# Mutating a nanobody against Vibrio NifW

The target was NifW, the nitrogenase-stabilizing/protective protein from Vibrio.

Target sequence: MYLELESDFTEQLALLETAEDFLDYFVVDYDPELVEKKHIPLLRLFQKLLVCKPNADYATYQKSLRLAYKQISLGHEPMIAAGGCASCASDCSASGE

Starting nanobody (VHH), numbered sequentially along the chain: QVQLVETGGGLVQPGGSLRLSCTASGFTFDVTFMNWVRQAPGKGLEWLSGIWWFGGIAYYADSVKGRFTISRDNAKNTLYLQMNSLQPDDTAVYFCAKGALPRPRSSELLSGAIWGQGTQVTVSS

Modelled complex:
Amino acid sequence: MYLELESDFTEQLALLETAEDFLDYFVVDYDPELVEKKHIPLLRLFQKLLVCKPNADYATYQKSLRLAYKQISLGHEPMIAAGGCASCASDCSASGE
Amino acid sequence: QVQLVETGGGLVQPGGSLRLSCTASGFTFDVTFMNWVRQAPGKGLEWLSGIWWFGGIAYYADSVKGRFTISRDNAKNTLYLQMNSLQPDDTAVYFCAKGALPRPRSSELLSGAIWGQGTQVTVSS
Repeated sequence: MYLELESDFTEQLALLETAEDFLDYFVVDYDPELVEKKHIPLLRLFQKLLVCKPNADYATYQKSLRLAYKQISLGHEPMIAAGGCASCASDCSASGE
Repeated sequence: QVQLVETGGGLVQPGGSLRLSCTASGFTFDVTFMNWVRQAPGKGLEWLSGIWWFGGIAYYADSVKGRFTISRDNAKNTLYLQMNSLQPDDTAVYFCAKGALPRPRSSELLSGAIWGQGTQVTVSS
């Protein structure tokens, strides 16, 4: 059983409730007024970016949260609930395909 | 408006099993940490289990670890608690609650947590 190594990180995750809690814990700078307005889309995008990463560590969570925040701050809100690893192959292209 | 409705309680014999359900509405269930707590007659609230909104991470109090299993179905906005090997000491009103995991060293729950009306579980022969 290796719960103690994971329990420190996973236990701390369970204490986080709001989007601000996650941003503070992962040390992601943010505009409080923007987060207040868009915390739900932010958390959903954060969750979507983590769906394919069940064993992610602090650094992977931080990177995913930073990316989610950046997209929300630029006005990019993926409103399509259908998502996951399969749609990433076609929608993750950086070009205007 | 936030609403939580617990169902599935009842009378069972010692050693029996029950599955509780909690249907949620009025909030974004799929990005919310969810918990089960209980209150036995004349006692305070006891946190039992929590489940992070990203599936696969579940938390249990030592008193129920190995006997109870928490799960969720985000598509149905429903939280579940499978209770096995029930004993008379498990007799209580069971509530689901939204909010972060209570502090690990305290049985106190966060002030302002939102709760359902509860479902009675009675374990008696």

All structures and binding changes described here were computed, and none was checked by experiment.

## 1. W52L

The first variant replaced W52, in the binder's CDR2, with leucine. The starting nanobody had no reliable modelled position on NifW, so no contacts could be assigned to the tryptophan.

The mutation was predicted to be advantageous, and this variant became the parent sequence. L52 rested against target L13 and A14. A smaller hydrophobic side chain may have fitted this helical surface where the bulky indole could not.

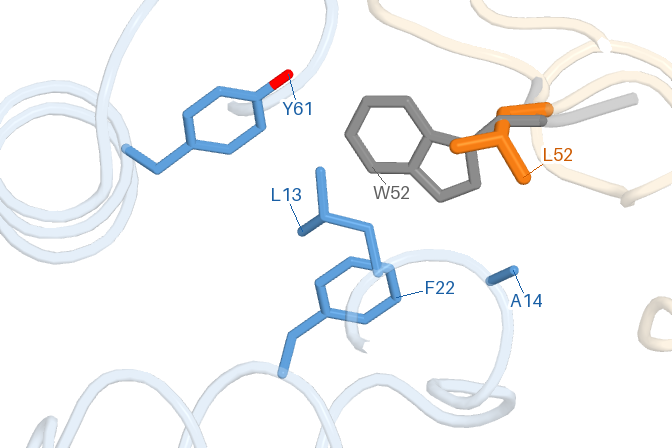
W52L, with the old side chain in gray, the new one in orange, and target L13, A14, F22 and Y61 in blue. Here and below, any dashes link polar atoms that lie close in one sampled model; the text follows the consensus of the predictions, so the two can differ.

## 2. A58T

Binder A58, a CDR2 residue with no consistent target contact, became threonine. The variant was about level by the score, and the parent was kept. Threonine did not engage NifW either, which probably explains why its extra bulk and hydroxyl mattered so little.

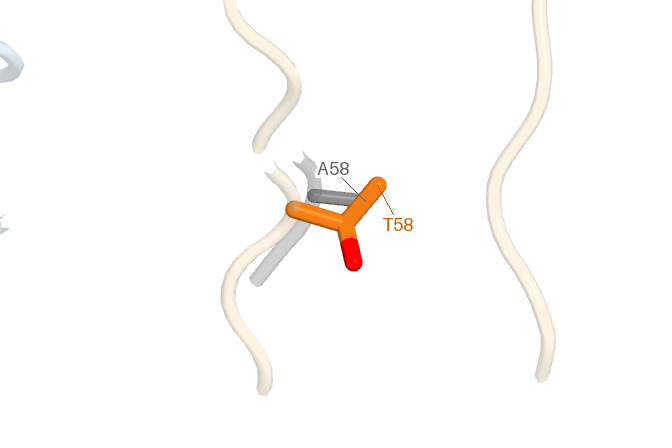
A58T, with no target residue near enough to be shown.

## 3. P102L

In CDR3, leucine replaced P102, which had no persistent contact with NifW. This variant was superior by the score and became the parent sequence.

L102 only grazed target A14, while binder F33 lost its contact with target L16, and binder L52 its contact with A14. These changes do not readily explain the gain. One possibility is that removing proline's backbone constraint let the loop settle more comfortably.

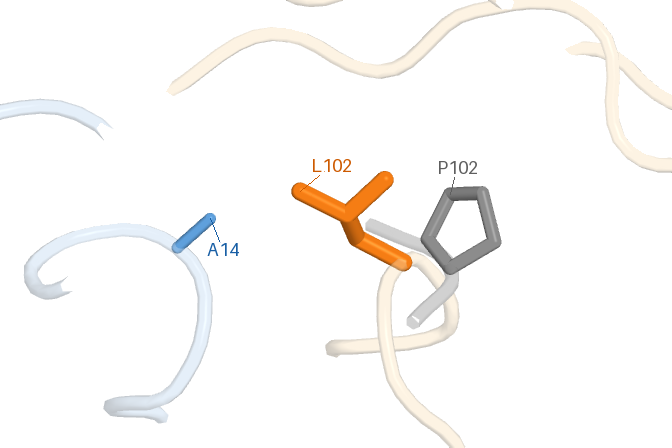
P102L beside target A14.

## 4. F54Y

Binder F54, in CDR2, was nestled against target F22, L50 and Y61. Mutating it to tyrosine added a hydroxyl at the tip of the ring.

The change was predicted to be severely damaging and was discarded. The nanobody could no longer be placed reliably. The hydroxyl may have faced a largely nonpolar environment, giving up water without gaining a hydrogen-bond partner.

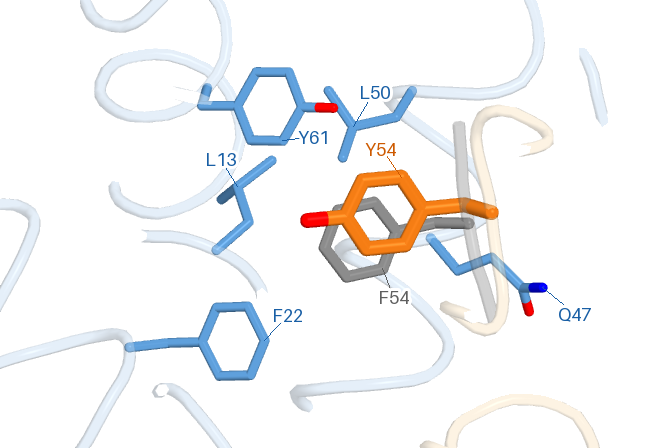
F54Y among target L13, F22, Q47, L50 and Y61.

## 5. D30L

In CDR1, leucine replaced D30, which formed a salt bridge with target R44. The variant was far inferior by the score, so aspartate stayed. No dependable binding mode emerged. Leucine is roughly similar in shape but uncharged, which suggests that the pairing with arginine was important.

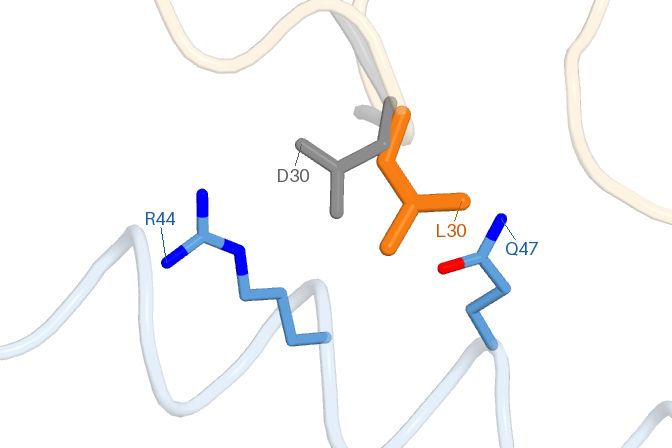
D30L near target R44 and Q47, with the variant superimposed on the earlier design's pose.

## 6. V31M

The neighbouring CDR1 residue, V31, lay against target L43 and R44 and was changed to methionine. This was predicted to be highly damaging, and the parent was retained. The modelled complex became uncertain. Since both side chains are hydrophobic, the likelier problem was fitting a longer one so close to the target helix.

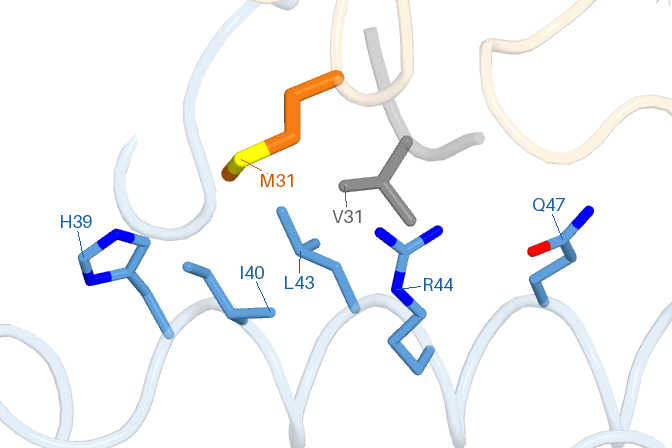
V31M with target H39, I40, L43, R44 and Q47.

## 7. Y59R

Binder Y59, in CDR2, hydrogen-bonded to the backbone of target T10 and leaned on T10 and A14. Arginine in its place proved far inferior by the score and was dropped.

The variant had no trustworthy docking arrangement. Arginine can donate hydrogen bonds, but its flexible, charged side chain probably could not reproduce the combination of a flat ring and a precisely held hydroxyl.

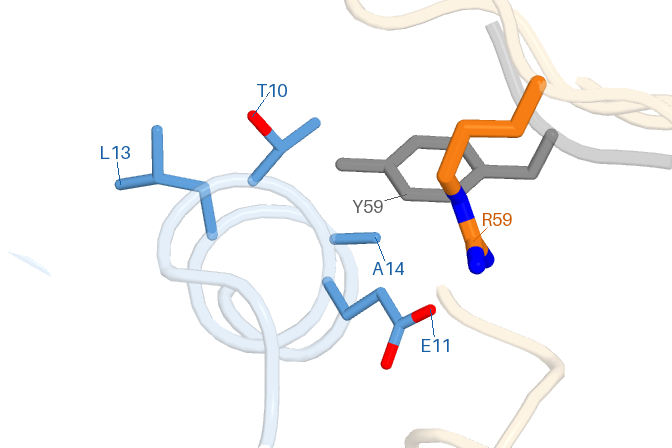
Y59R alongside target T10, E11, L13 and A14.

## 8. L109A

L109, in CDR3, had no regular contact with the target and was trimmed to alanine. The mutation was predicted to be tolerated, with no clear gain, and was not carried forward. A109 also lacked a steady partner, consistent with a position that contributed little to the interface.

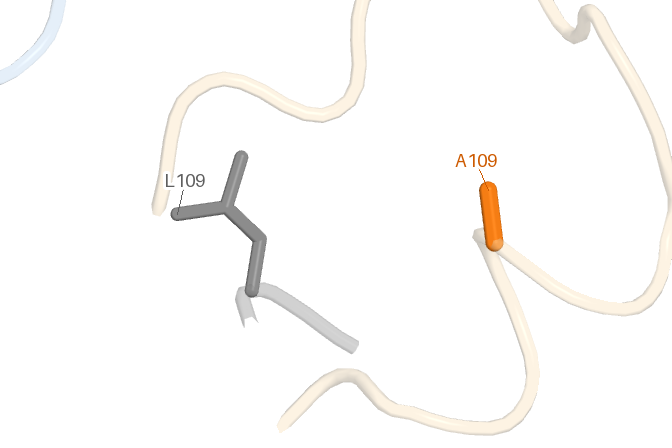
L109A, with the old binder overlaid on the new pose and no target residue close enough to draw.

## 9. Y59W

This variant put tryptophan at CDR2 position 59, where tyrosine touched target T10 and A14 and bonded to the T10 backbone. It was predicted to be strongly damaging, and Y59 remained.

No convincing complex was obtained, so aromatic character alone was apparently insufficient. Together with Y59R, this suggested that the site depended on tyrosine's particular size and hydrogen-bond geometry.

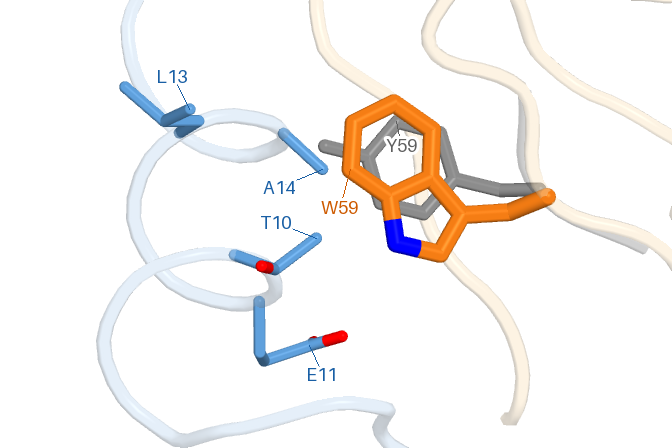
Y59W with target T10, E11, L13 and A14.

## 10. D30W

Binder D30, the CDR1 salt-bridge partner of target R44, was mutated to tryptophan. By the score the variant was greatly inferior, and it was set aside. Its position on NifW was unresolved. An indole can stack against arginine, but both leucine and tryptophan removed the negative charge, the simplest explanation for their shared outcome.

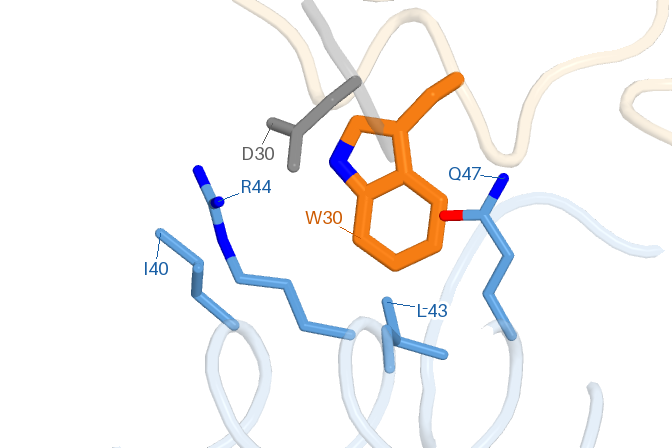
D30W near target I40, L43, R44 and Q47.

## 11. F33M

In CDR1, methionine replaced F33, which sat against target A14. The mutation was predicted to be highly advantageous and joined W52L and P102L in the parent sequence.

M33 contacted the same alanine, so no new partner accounted for the large gain. A slimmer, flexible side chain may have fitted around A14 more easily than a rigid ring, letting nearby binder residues seat better.

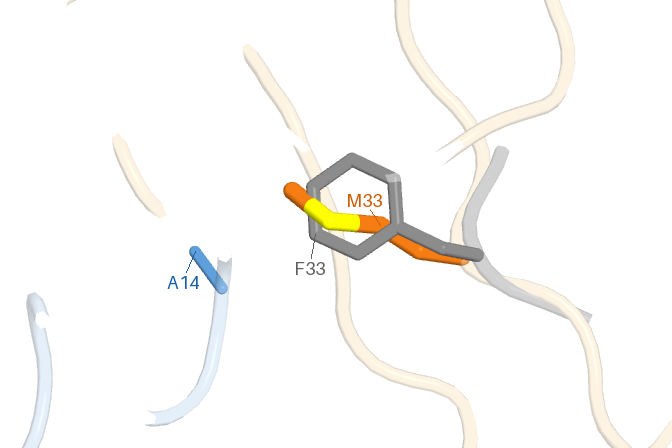
F33M next to target A14.

## 12. I57M

Binder I57, in CDR2, touched target T10 and was also changed to methionine. The variant was inferior by the score, and isoleucine was kept.

M57 retained T10 and additionally reached target L13, so wider contact did not mean better predicted binding. The cost of ordering methionine in place of the stiffer, β-branched isoleucine may have outweighed the added packing.

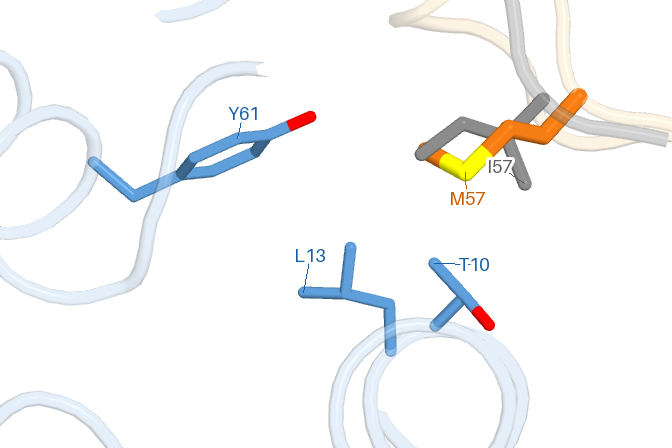
I57M with target T10, L13 and Y61.

## 13. T28P

T28, in CDR1, rested on target I40 and was replaced with proline. The result was essentially unchanged by the score, leaving the parent as it was. P28 still met I40, suggesting that a small side chain with some nonpolar surface was enough and that threonine's hydroxyl was dispensable.

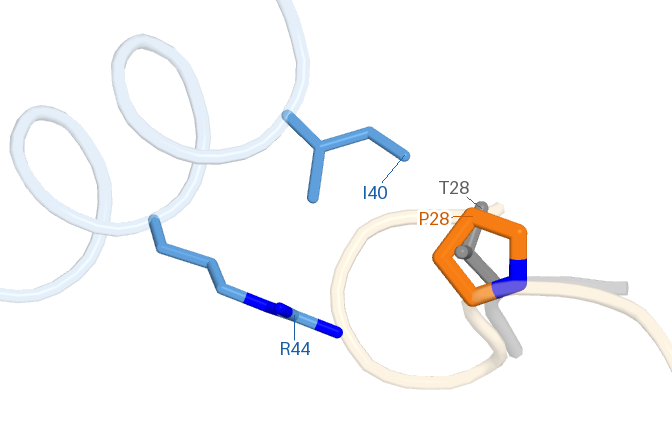
T28P beside target I40 and R44.

## 14. P104G

Glycine replaced P104, a CDR3 residue whose ring lay against target L15. The mutation was predicted to be damaging and was not adopted.

G104 made no lasting target contact, and the salt bridge to target E11 passed from binder R105 to R103. Removing the ring probably sacrificed both hydrophobic packing and loop rigidity, and the replacement salt bridge apparently did not compensate.

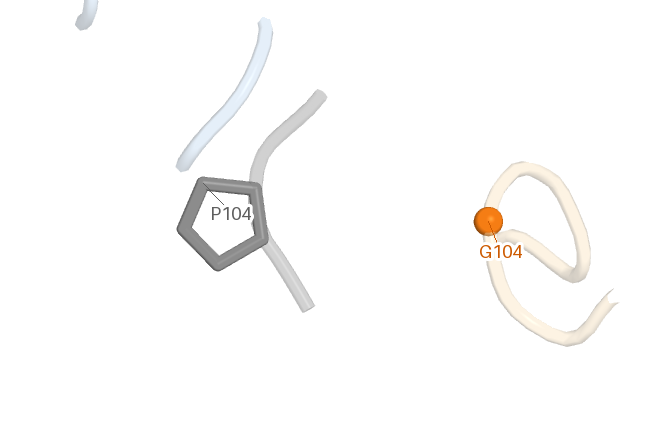
P104G, with the old binder superimposed on the new pose and no target residue within drawing range.

## 15. V31Y

Binder V31, tucked against target L43 and R44 in CDR1's part of the interface, became tyrosine. This variant was far inferior by the score, so valine stayed. The nanobody had no well-defined placement. As with methionine, the likely cause was too much bulk for the available space.

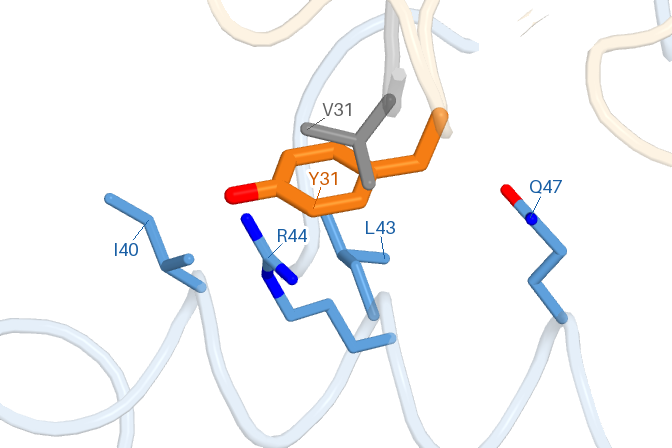
V31Y among target I40, L43, R44 and Q47.

## 16. R103Y

R103, in CDR3, only brushed target L15. Its mutation to tyrosine was predicted to be damaging, and the parent was retained.

Y103 found no stable partner. Binder L102 now packed against target A14, but binder L101 lost both its packing and its backbone hydrogen bond with A14, and binder P104 lost target L15. Despite its marginal contact, R103 may have supported a loop shape that kept its neighbours engaged.

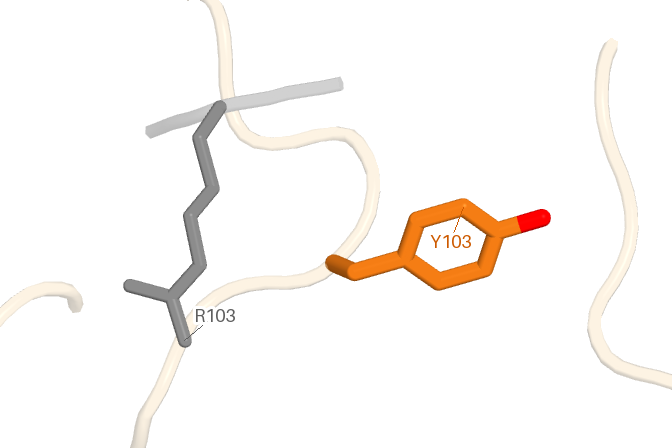
R103Y, with the old binder laid over the new pose and no target residue near enough to appear.

## The final design and what the predictions favored

The best design carried W52L, P102L and F33M. It was far superior to the starting nanobody by the score, and its interface was predicted with confidence.

Final sequence: QVQLVETGGGLVQPGGSLRLSCTASGFTFDVTMMNWVRQAPGKGLEWLSGILWFGGIAYYADSVKGRFTISRDNAKNTLYLQMNSLQPDDTAVYFCAKGALLRPRSSELLSGAIWGQGTQVTVSS

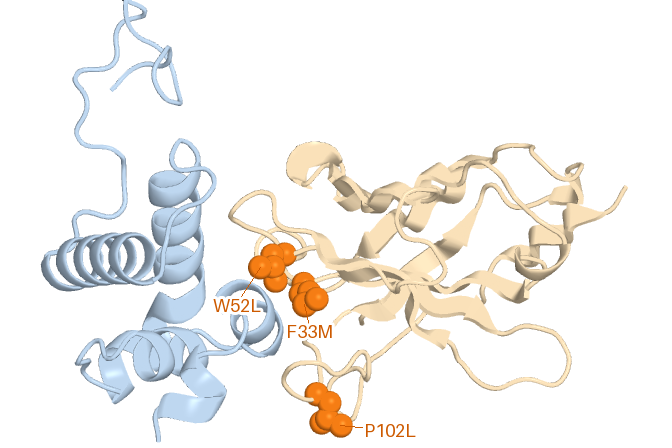
The whole final complex, with the target in pale blue, the binder in pale orange and the side chains that differ from the start as orange spheres.

The predictions favored aromatic CDR2 residues against NifW's hydrophobic helical surface. Binder F54 met target L13, F22, L50 and Y61, where even an added hydroxyl was strongly disfavored. Binder W53, which was never varied, contacted target F22, L43 and Q47 and made a backbone hydrogen bond to Q47.

Around target T10 to A14, the preference was for moderately sized hydrophobic side chains: methionine over phenylalanine at binder position 33, leucine over tryptophan at 52, and isoleucine over methionine at 57. Position 59 favored tyrosine, bonded to the target's T10 backbone. Near target L43 and R44, CDR1 did best with acidic D30 and compact V31, while position 28 accepted threonine or proline against target I40.

In CDR3, the favored arrangement placed binder A100 against target L15 and E17, the L101 backbone bonded to target A14, P104 against target L15, and R105 paired with target E11. Leucine was preferred to proline at 102, and arginine to tyrosine at 103, perhaps through loop shape.

The changes to avoid, according to these predictions, were removing the charge at binder position 30, enlarging 31, adding polarity at 54, replacing Y59, and disturbing the CDR3 contacts with target A14 and L15.